# Nanobody design against Immunity protein 53

The target was Immunity protein 53 from Micrococcales, possibly a single domain of the full protein. The site in question combined helical, loop and strand residues, with hydrophobic side chains lying among charged ones. All structures and binding effects described here were computational predictions, and none was measured.

Target sequence: MISADIAAEEGWDWPLSVDSVTYMCGEGNAIIVKADGELYALNGLAKGQGYADLDPIWLDDPEVDGLKVDAGSLTDYVLEQCGY

Starting nanobody (VHH): QVQLVESGGGSVQAGGSLRLSCVASGDTPILDAVGWFRQAPGKEREGVAALIRYNGVTYYADSVKGRFTVSLDNAKNTVYLQMNSLKPEDTALYYCAASYSFGSGLLNEKRYRYWGQGTQVTVSA

Co-folded model of the target and the binder:
Amino acid sequence: MISADIAAEEGWDWPLSVDSVTYMCGEGNAIIVKADGELYALNGLAKGQGYADLDPIWLDDPEVDGLKVDAGSLTDYVLEQCGY
Amino acid sequence: QVQLVESGGGSVQAGGSLRLSCVASGDTPILDAVGWFRQAPGKEREGVAALIRYNGVTYYADSVKGRFTVSLDNAKNTVYLQMNSLKPEDTALYYCAASYSFGSGLLNEKRYRYWGQGTQVTVSA
Repeated sequence: MISADIAAEEGWDWPLSVDSVTYMCGEGNAIIVKADGELYALNGLAKGQGYADLDPIWLDDPEVDGLKVDAGSLTDYVLEQCGY
Repeated sequence: QVQLVESGGGSVQAGGSLRLSCVASGDTPILDAVGWFRQAPGKEREGVAALIRYNGVTYYADSVKGRFTVSLDNAKNTVYLQMNSLKPEDTALYYCAASYSFGSGLLNEKRYRYWGQGTQVTVSA
């Protein structure tokens, strides 16, 4: 389980509209997060495997319409947790 | 850490061609989205071309459409920018950028987390 509290402890901004997710380590370095019973792709490899767009739980950039908050710190953290 | 190294810059006369390369290396070198940006002296950096790895979709600035082609060699973790019919206004420092997230705005530099140091392209009249 990864949460906004872990992001604060690690010193990066939490990019999701939900407070916590469970991560999953997929085939071929795909990474997935589970929130409210739904599985969302956290990288393009997972997207190519058919997991859902992250957009419904991915915060909008406050300055640029159509751009999302940088999720790179979360992506890096999950990759590390999966040993990828 | 992901490192991006551009190469292939140089000087060419107008109408010429160059191919830029961007090699990704580090802990997780597989890129989800790659963008090429450029900055001419005294101007803001602008997006030139972008590619999404998983589906191969490409995006281009209007100023380079039909002249530039972005492509990816997955086996070499290398992204290319083929630049044809070069013009003096293409003169700039060209940067490779990469992200593990993708979506709209792929020519917007805020999308990209990782950046190379740049390779100079000079096009003389």

Residues are numbered sequentially along each chain, not by an antibody scheme. Each trial was compared with the parent sequence, meaning the best design up to that point.

## The CDR3 loop

Trial 1 made the change R113S in the binder's CDR3. The starting design had no reliable docked position, so Arg113 had no known partner. With serine introduced, the prediction was looser binding. The variant also failed to dock convincingly, leaving no contacts to explain the result.

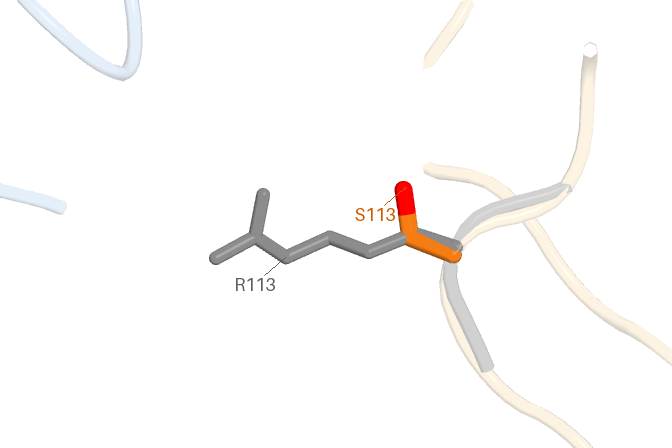
R113S, with the old binder laid onto the new pose and no target residue near enough to draw; close-ups show old side chains in gray, new ones in orange and target residues in blue. Dashes in these pictures mark polar contacts in a single prediction; the discussion ignores those that don't recur across predictions.

Trial 2 tested S104G, at another CDR3 residue whose contacts were unknown. Its predicted effect was a wash. Gly104 made no consistent contact with the target, and the parent sequence was retained.

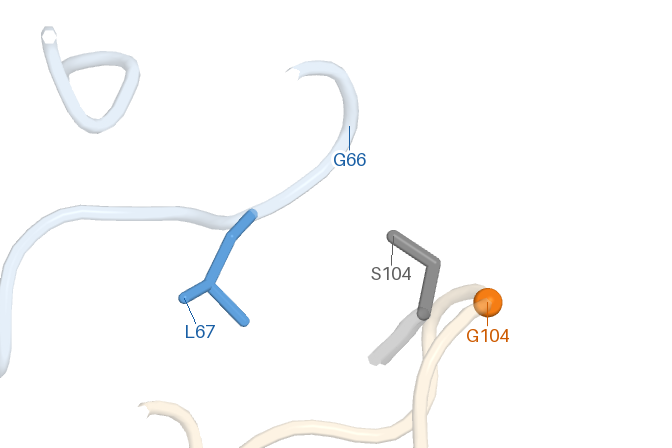
S104G, with target Gly66 and Leu67.

Trial 3 returned to the still unplaced Arg113 with R113T. Once threonine was introduced, the modelled interaction weakened, and the binder again lacked a dependable pose. Neither small hydroxyl side chain had matched arginine, suggesting that its length or charge mattered.

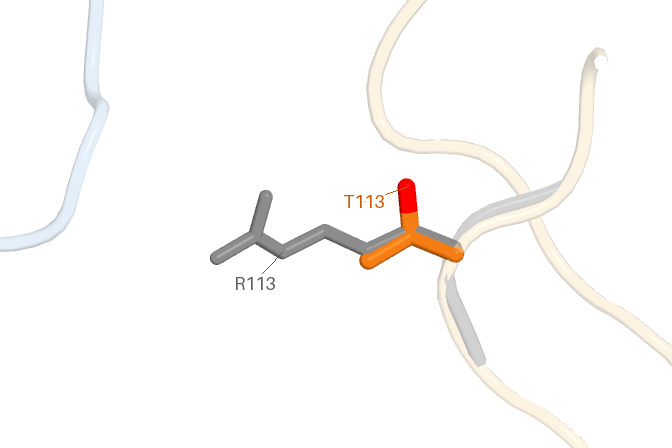
R113T, with the old binder laid onto the new pose and no target residue within drawing range.

Trial 4 combined Y100V+R113L, neither old residue having an established contact. Predicted binding was worse than that of the parent sequence. No trustworthy complex emerged, and the loss could not be assigned to either change.

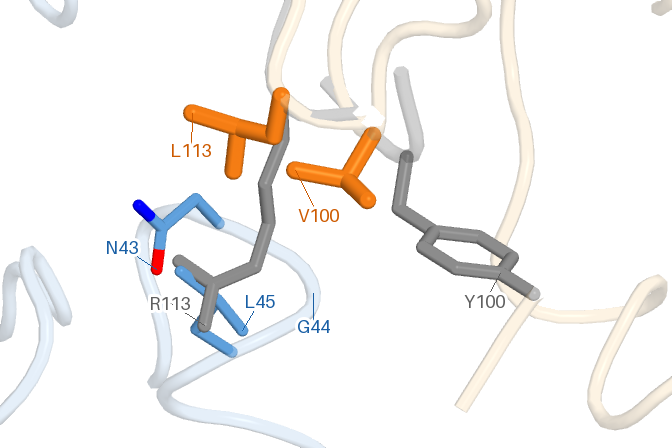
Y100V+R113L, with the old binder laid onto the new pose, beside target Asn43, Gly44 and Leu45.

Trial 5 changed four CDR3 residues of unknown placement at once, Y100K+F102L+S104T+N108F. Together they gave tighter predicted binding, and the variant became the parent sequence.

The binder now had a defined interface. Its Leu102 sat against target Leu42, Asn43, Lys47 and Trp58, while its Phe108 lay on Val64 and Leu67. Binder Thr104 formed a hydrogen bond to the backbone of target Lys68, and binder Lys100 rested on Leu79. Covering two hydrophobic patches, with a hydrogen bond to help position the loop, plausibly accounted for the gain, though this trial isolated no single change.

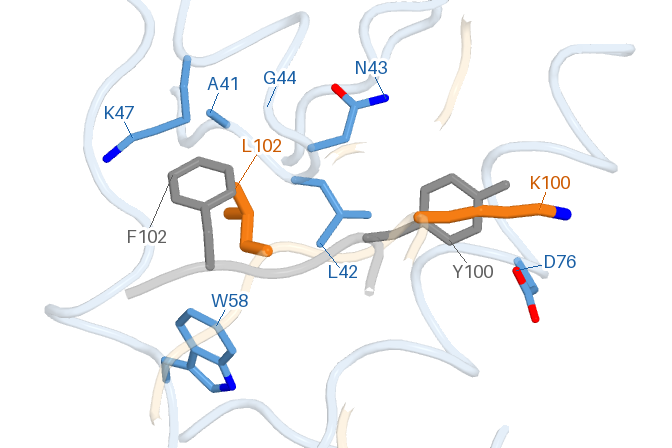
Y100K+F102L, with target residues including Leu42, Asn43, Lys47, Trp58 and Asp76.

## CDR1 and the surface around target Gly44

Trial 6 paired I30L+G103S. Ile30, in CDR1, lay against target Asn29 and Leu79, and Gly103, in CDR3, only grazed Trp58. The pair brought a large predicted improvement and was carried forward.

Leu30 and Ser103 touched the same residues as their predecessors, and the differences appeared elsewhere. Binder Arg111 gained a salt bridge to target Asp61 and a contact with Asp70. Binder Asp32 exchanged a hydrogen bond to the backbone of target Gly44 for packing against that residue. A reshaped side chain at 30 or a less flexible backbone at 103 may have reseated the binder, but the two could not be told apart.

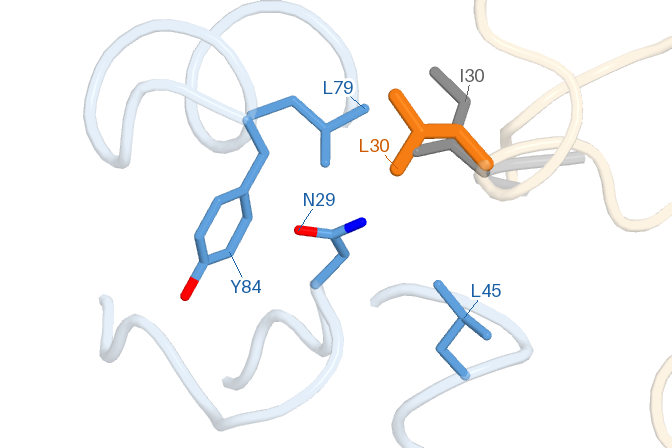
I30L, with target Asn29, Leu45, Leu79 and Tyr84.

Trial 7 made D32Y, where the binder's aspartate rested on target Gly44. With tyrosine in place, the computed interaction strengthened, and this became the parent sequence. Tyr32 had the same partner. Glycine leaves the backbone exposed, and a flat aromatic ring probably covered it better than a carboxylate, which is costly to strip of water.

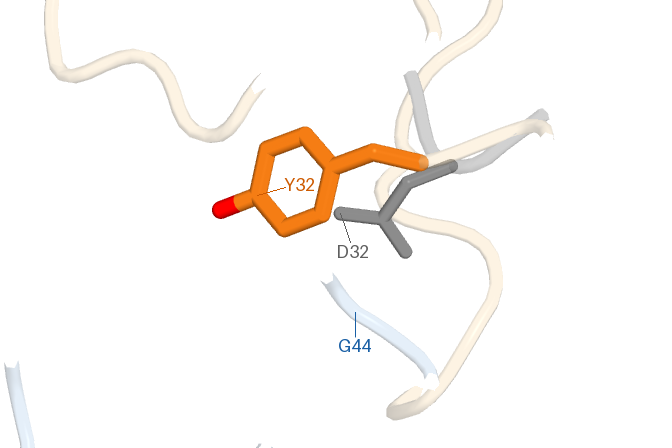
D32Y, with target Gly44.

## The surface around target Trp58 and its neighbors

Trial 8 tested L102F+R113Y. Binder Leu102 was nestled among target Leu42, Asn43, Lys47, Leu54 and Trp58, and binder Arg113 formed a salt bridge with Asp76. Predicted binding was far worse than that of the parent sequence.

Phe102 kept all of leucine's partners and also reached Ala41. Tyr113 gave up the salt bridge and hydrogen-bonded to target Asp70, while binder Thr104 lost a contact with Leu67. The missing charge pair was a likely cost, and the larger ring may have crowded its site, but their shares were unresolved. Touching more residues had not made a better design.

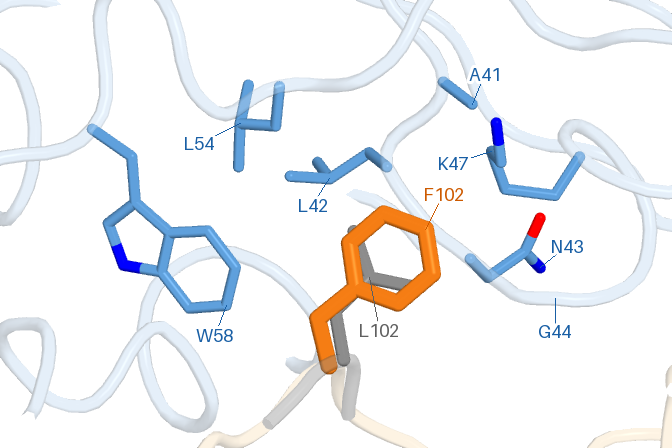
L102F, with target Ala41, Leu42, Asn43, Lys47, Leu54 and Trp58.

Trial 9 introduced S99L at a CDR3 serine that had no lasting contact with the target. The prediction was tighter binding, and the change was kept. Leu99 had no lasting contact either, and binder Thr104 lost its packing on target Leu67, so the contacts did not explain the gain. Leucine may have supported the loop from within the nanobody.

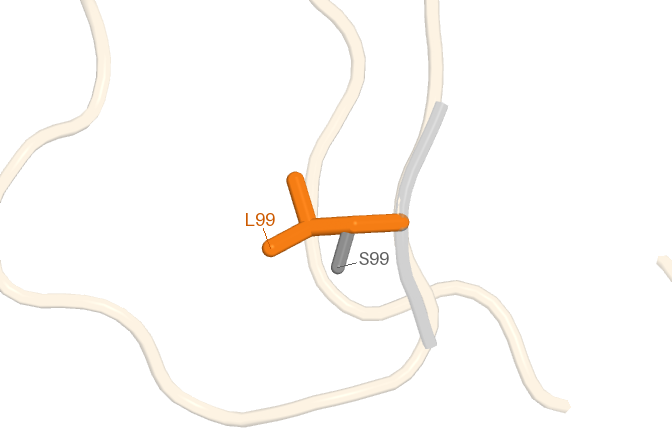
S99L, with no target residue close enough to be shown.

Trial 10 changed Leu102 alone, with L102Q, amid target Leu42, Asn43, Lys47, Leu54 and Trp58. The result was a predicted impairment. Gln102 made hydrogen bonds to the backbone of target Ala41 and Leu42 and retained most of the packing, but no longer reached Leu54. Those bonds apparently did not repay the cost of putting a polar amide in a largely hydrophobic site.

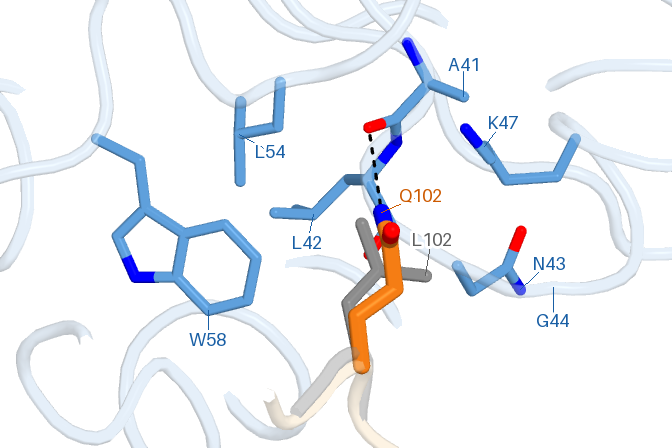
L102Q, with target Ala41, Leu42, Asn43, Lys47, Leu54 and Trp58.

Trial 11 moved to CDR2 with Y54R. The binder's Tyr54 lay across target Gly44 and Lys47. Once arginine was introduced, the predicted interaction weakened sharply, and the complex could no longer be placed with confidence. A ring suits both exposed backbone and the hydrocarbon stem of a lysine, whereas arginine probably packed less well and brought a like charge near Lys47.

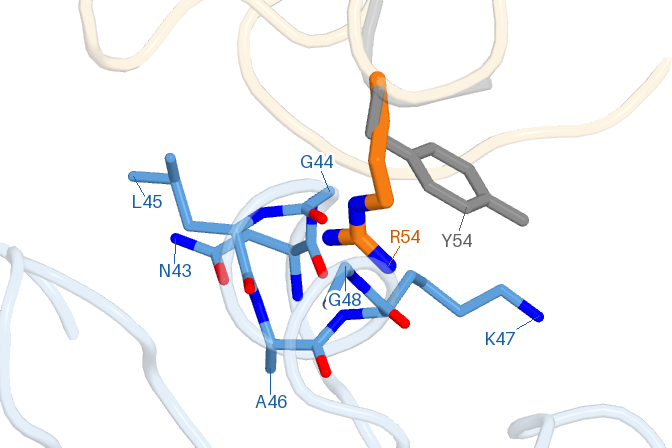
Y54R, with the variant laid onto the earlier design's pose, beside target Asn43, Gly44, Lys47 and Gly48.

Trial 12 combined L102I+R113I. Binder Leu102 still occupied its site by target Trp58, and binder Arg113 touched Gly72 as well as pairing with Asp76. Modelled binding fell far below that of the parent sequence.

Ile102 lost target Lys47, Ile113 held no steady contact, and binder Phe108 slipped off Val64. As in trial 8, the salt bridge had gone, which fitted a need for arginine at 113. Isoleucine's branch near the backbone may also have fitted poorly at 102, so neither change could take all the blame.

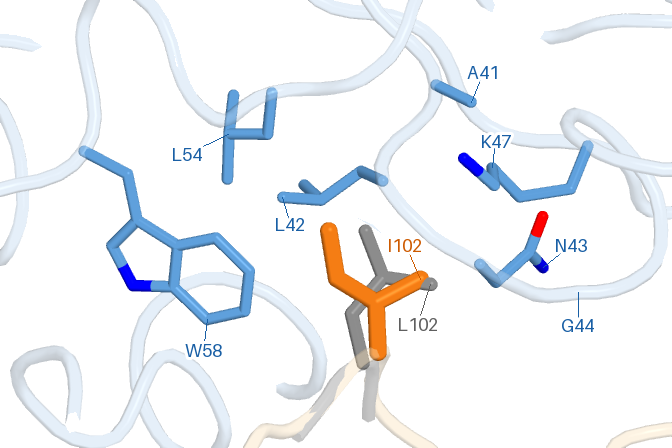
L102I, with target Leu42, Asn43, Lys47, Leu54 and Trp58.

Trial 13 rewrote the middle of CDR3 with K100R+L102M+S103R+T104A. Binder Lys100 only brushed target Asn43, Thr75 and Leu79, and Ser103 brushed Trp58. Leu102 held its usual site, while Thr104 lay against Trp58 and Lys68 and hydrogen-bonded to the Lys68 backbone.

With all four introduced, predicted binding was much looser, and no reliable pose remained. Added bulk at 103 and reduced packing at 104 were both plausible causes, but the individual effects were unknown.

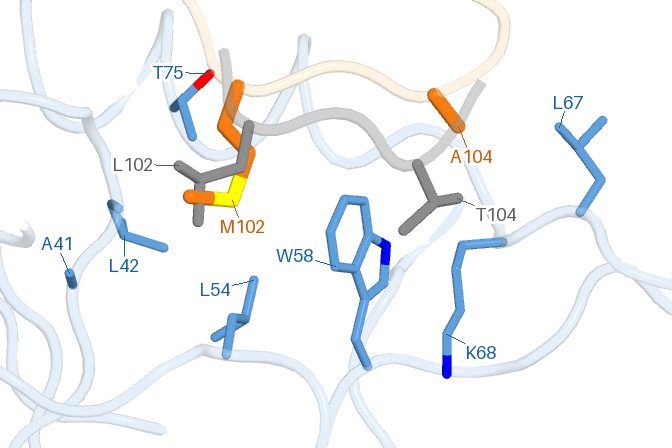
L102M+T104A, with target residues including Leu42, Leu54, Trp58, Leu67 and Lys68.

## The flanks at target Gly44 and Leu67

Trial 14 tested Y32I, where the binder's tyrosine covered target Gly44. This was a large predicted impairment, and the binder lost its well-defined placement. Taken with trial 7, the result suggested that removing aspartate's charge was not enough. The position seemed to favor a flat ring over a branched hydrophobic side chain.

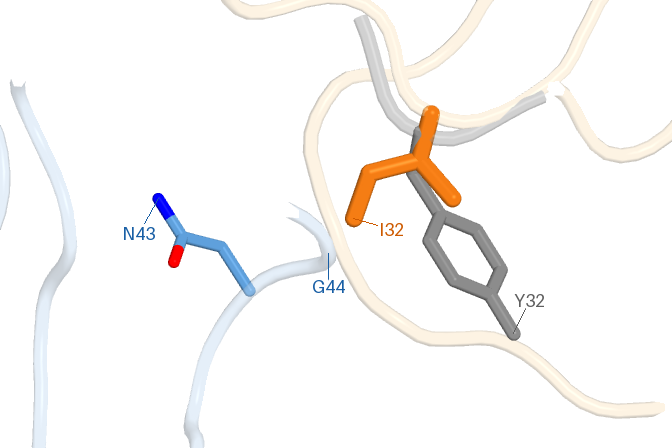
Y32I, with target Asn43 and Gly44.

Trial 15 made F108S, at the binder residue lying on target Val64 and Leu67. With serine there, the computed interaction weakened. Ser108 had no persistent contact, and binder Thr104 lost target Trp58, although binder Arg111 picked up Leu67. Serine was probably too small and polar to cover the patch. This isolated change supported a contribution from Phe108, one of the residues introduced in trial 5.

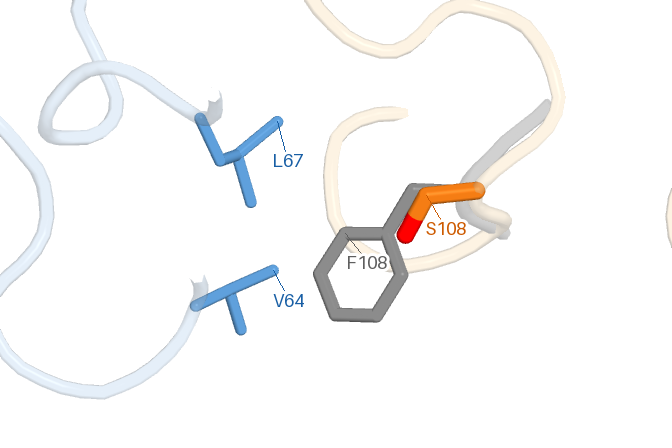
F108S, with target Val64 and Leu67.

Trial 16 tested G105V, at a binder glycine that just skimmed target Leu67. Predicted binding was on par with that of the parent sequence, which was retained. Val105 rested on target Gly66 and Leu67, binder Thr104 gained a hydrogen bond to the Gly66 backbone, and binder Arg111 reached Leu67. There was evidently room for valine, but the extra contacts brought no clear benefit.

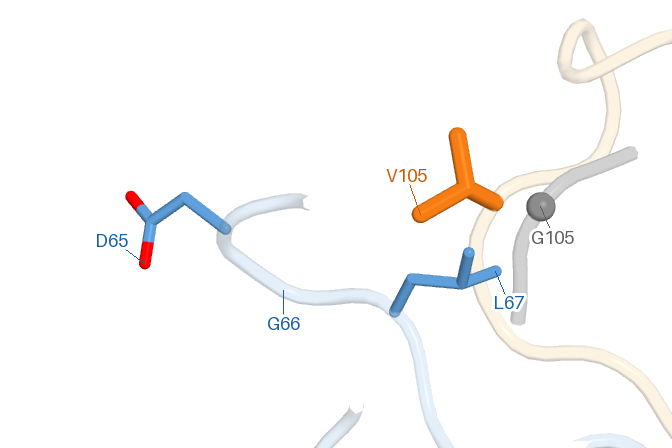
G105V, with target Asp65, Gly66 and Leu67.

## What the predictions favored on this target

The best design was the one from trial 9, carrying I30L+D32Y+S99L+Y100K+F102L+G103S+S104T+N108F. Its predicted binding was far better than that of the starting design, and its interface was modelled with confidence.

Final sequence: QVQLVESGGGSVQAGGSLRLSCVASGDTPLLYAVGWFRQAPGKEREGVAALIRYNGVTYYADSVKGRFTVSLDNAKNTVYLQMNSLKPEDTALYYCAALKSLSTGLLFEKRYRYWGQGTQVTVSA

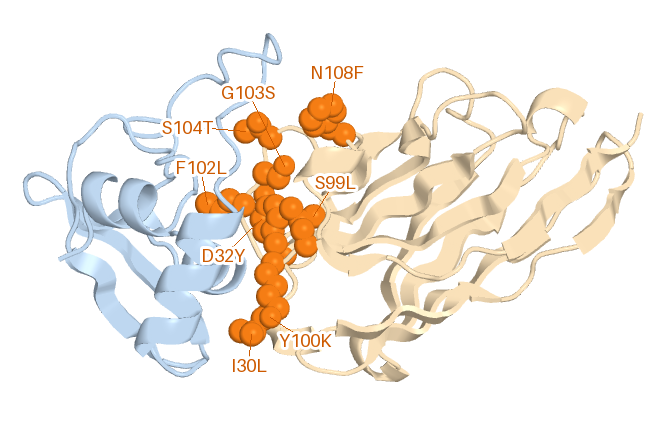
The whole final complex, with the target in pale blue, the binder in pale orange and side chains that differ from the start as orange spheres.

The predictions favored hydrophobic side chains on two target patches: leucine at binder position 102, among Leu42, Leu54 and Trp58, and phenylalanine at 108, over Val64 and Leu67. They also favored aromatic rings over target Gly44, supplied by binder Tyr32 and Tyr54, the latter reaching Lys47 too.

Two binder arginines met the target's acidic residues, Arg113 pairing with Asp76 and Arg111 with Asp61. Every variant lacking Arg113 fared worse, while Arg111 was never changed. Binder Thr104 and Arg111 hydrogen-bonded to the backbone of target Lys68, and binder Leu30 and Ser101 added packing on Leu79 and Thr75, respectively. Leucine at 99 helped without a steady target contact.

The predictions argued against a polar amide at 102, a small polar residue at 108, aspartate or isoleucine at 32, arginine at 54 and any loss of the positive charge at 113. Additional contacts were no guarantee of tighter modelled binding, which appeared to depend more on matching each side chain's shape and charge to the surface beneath it.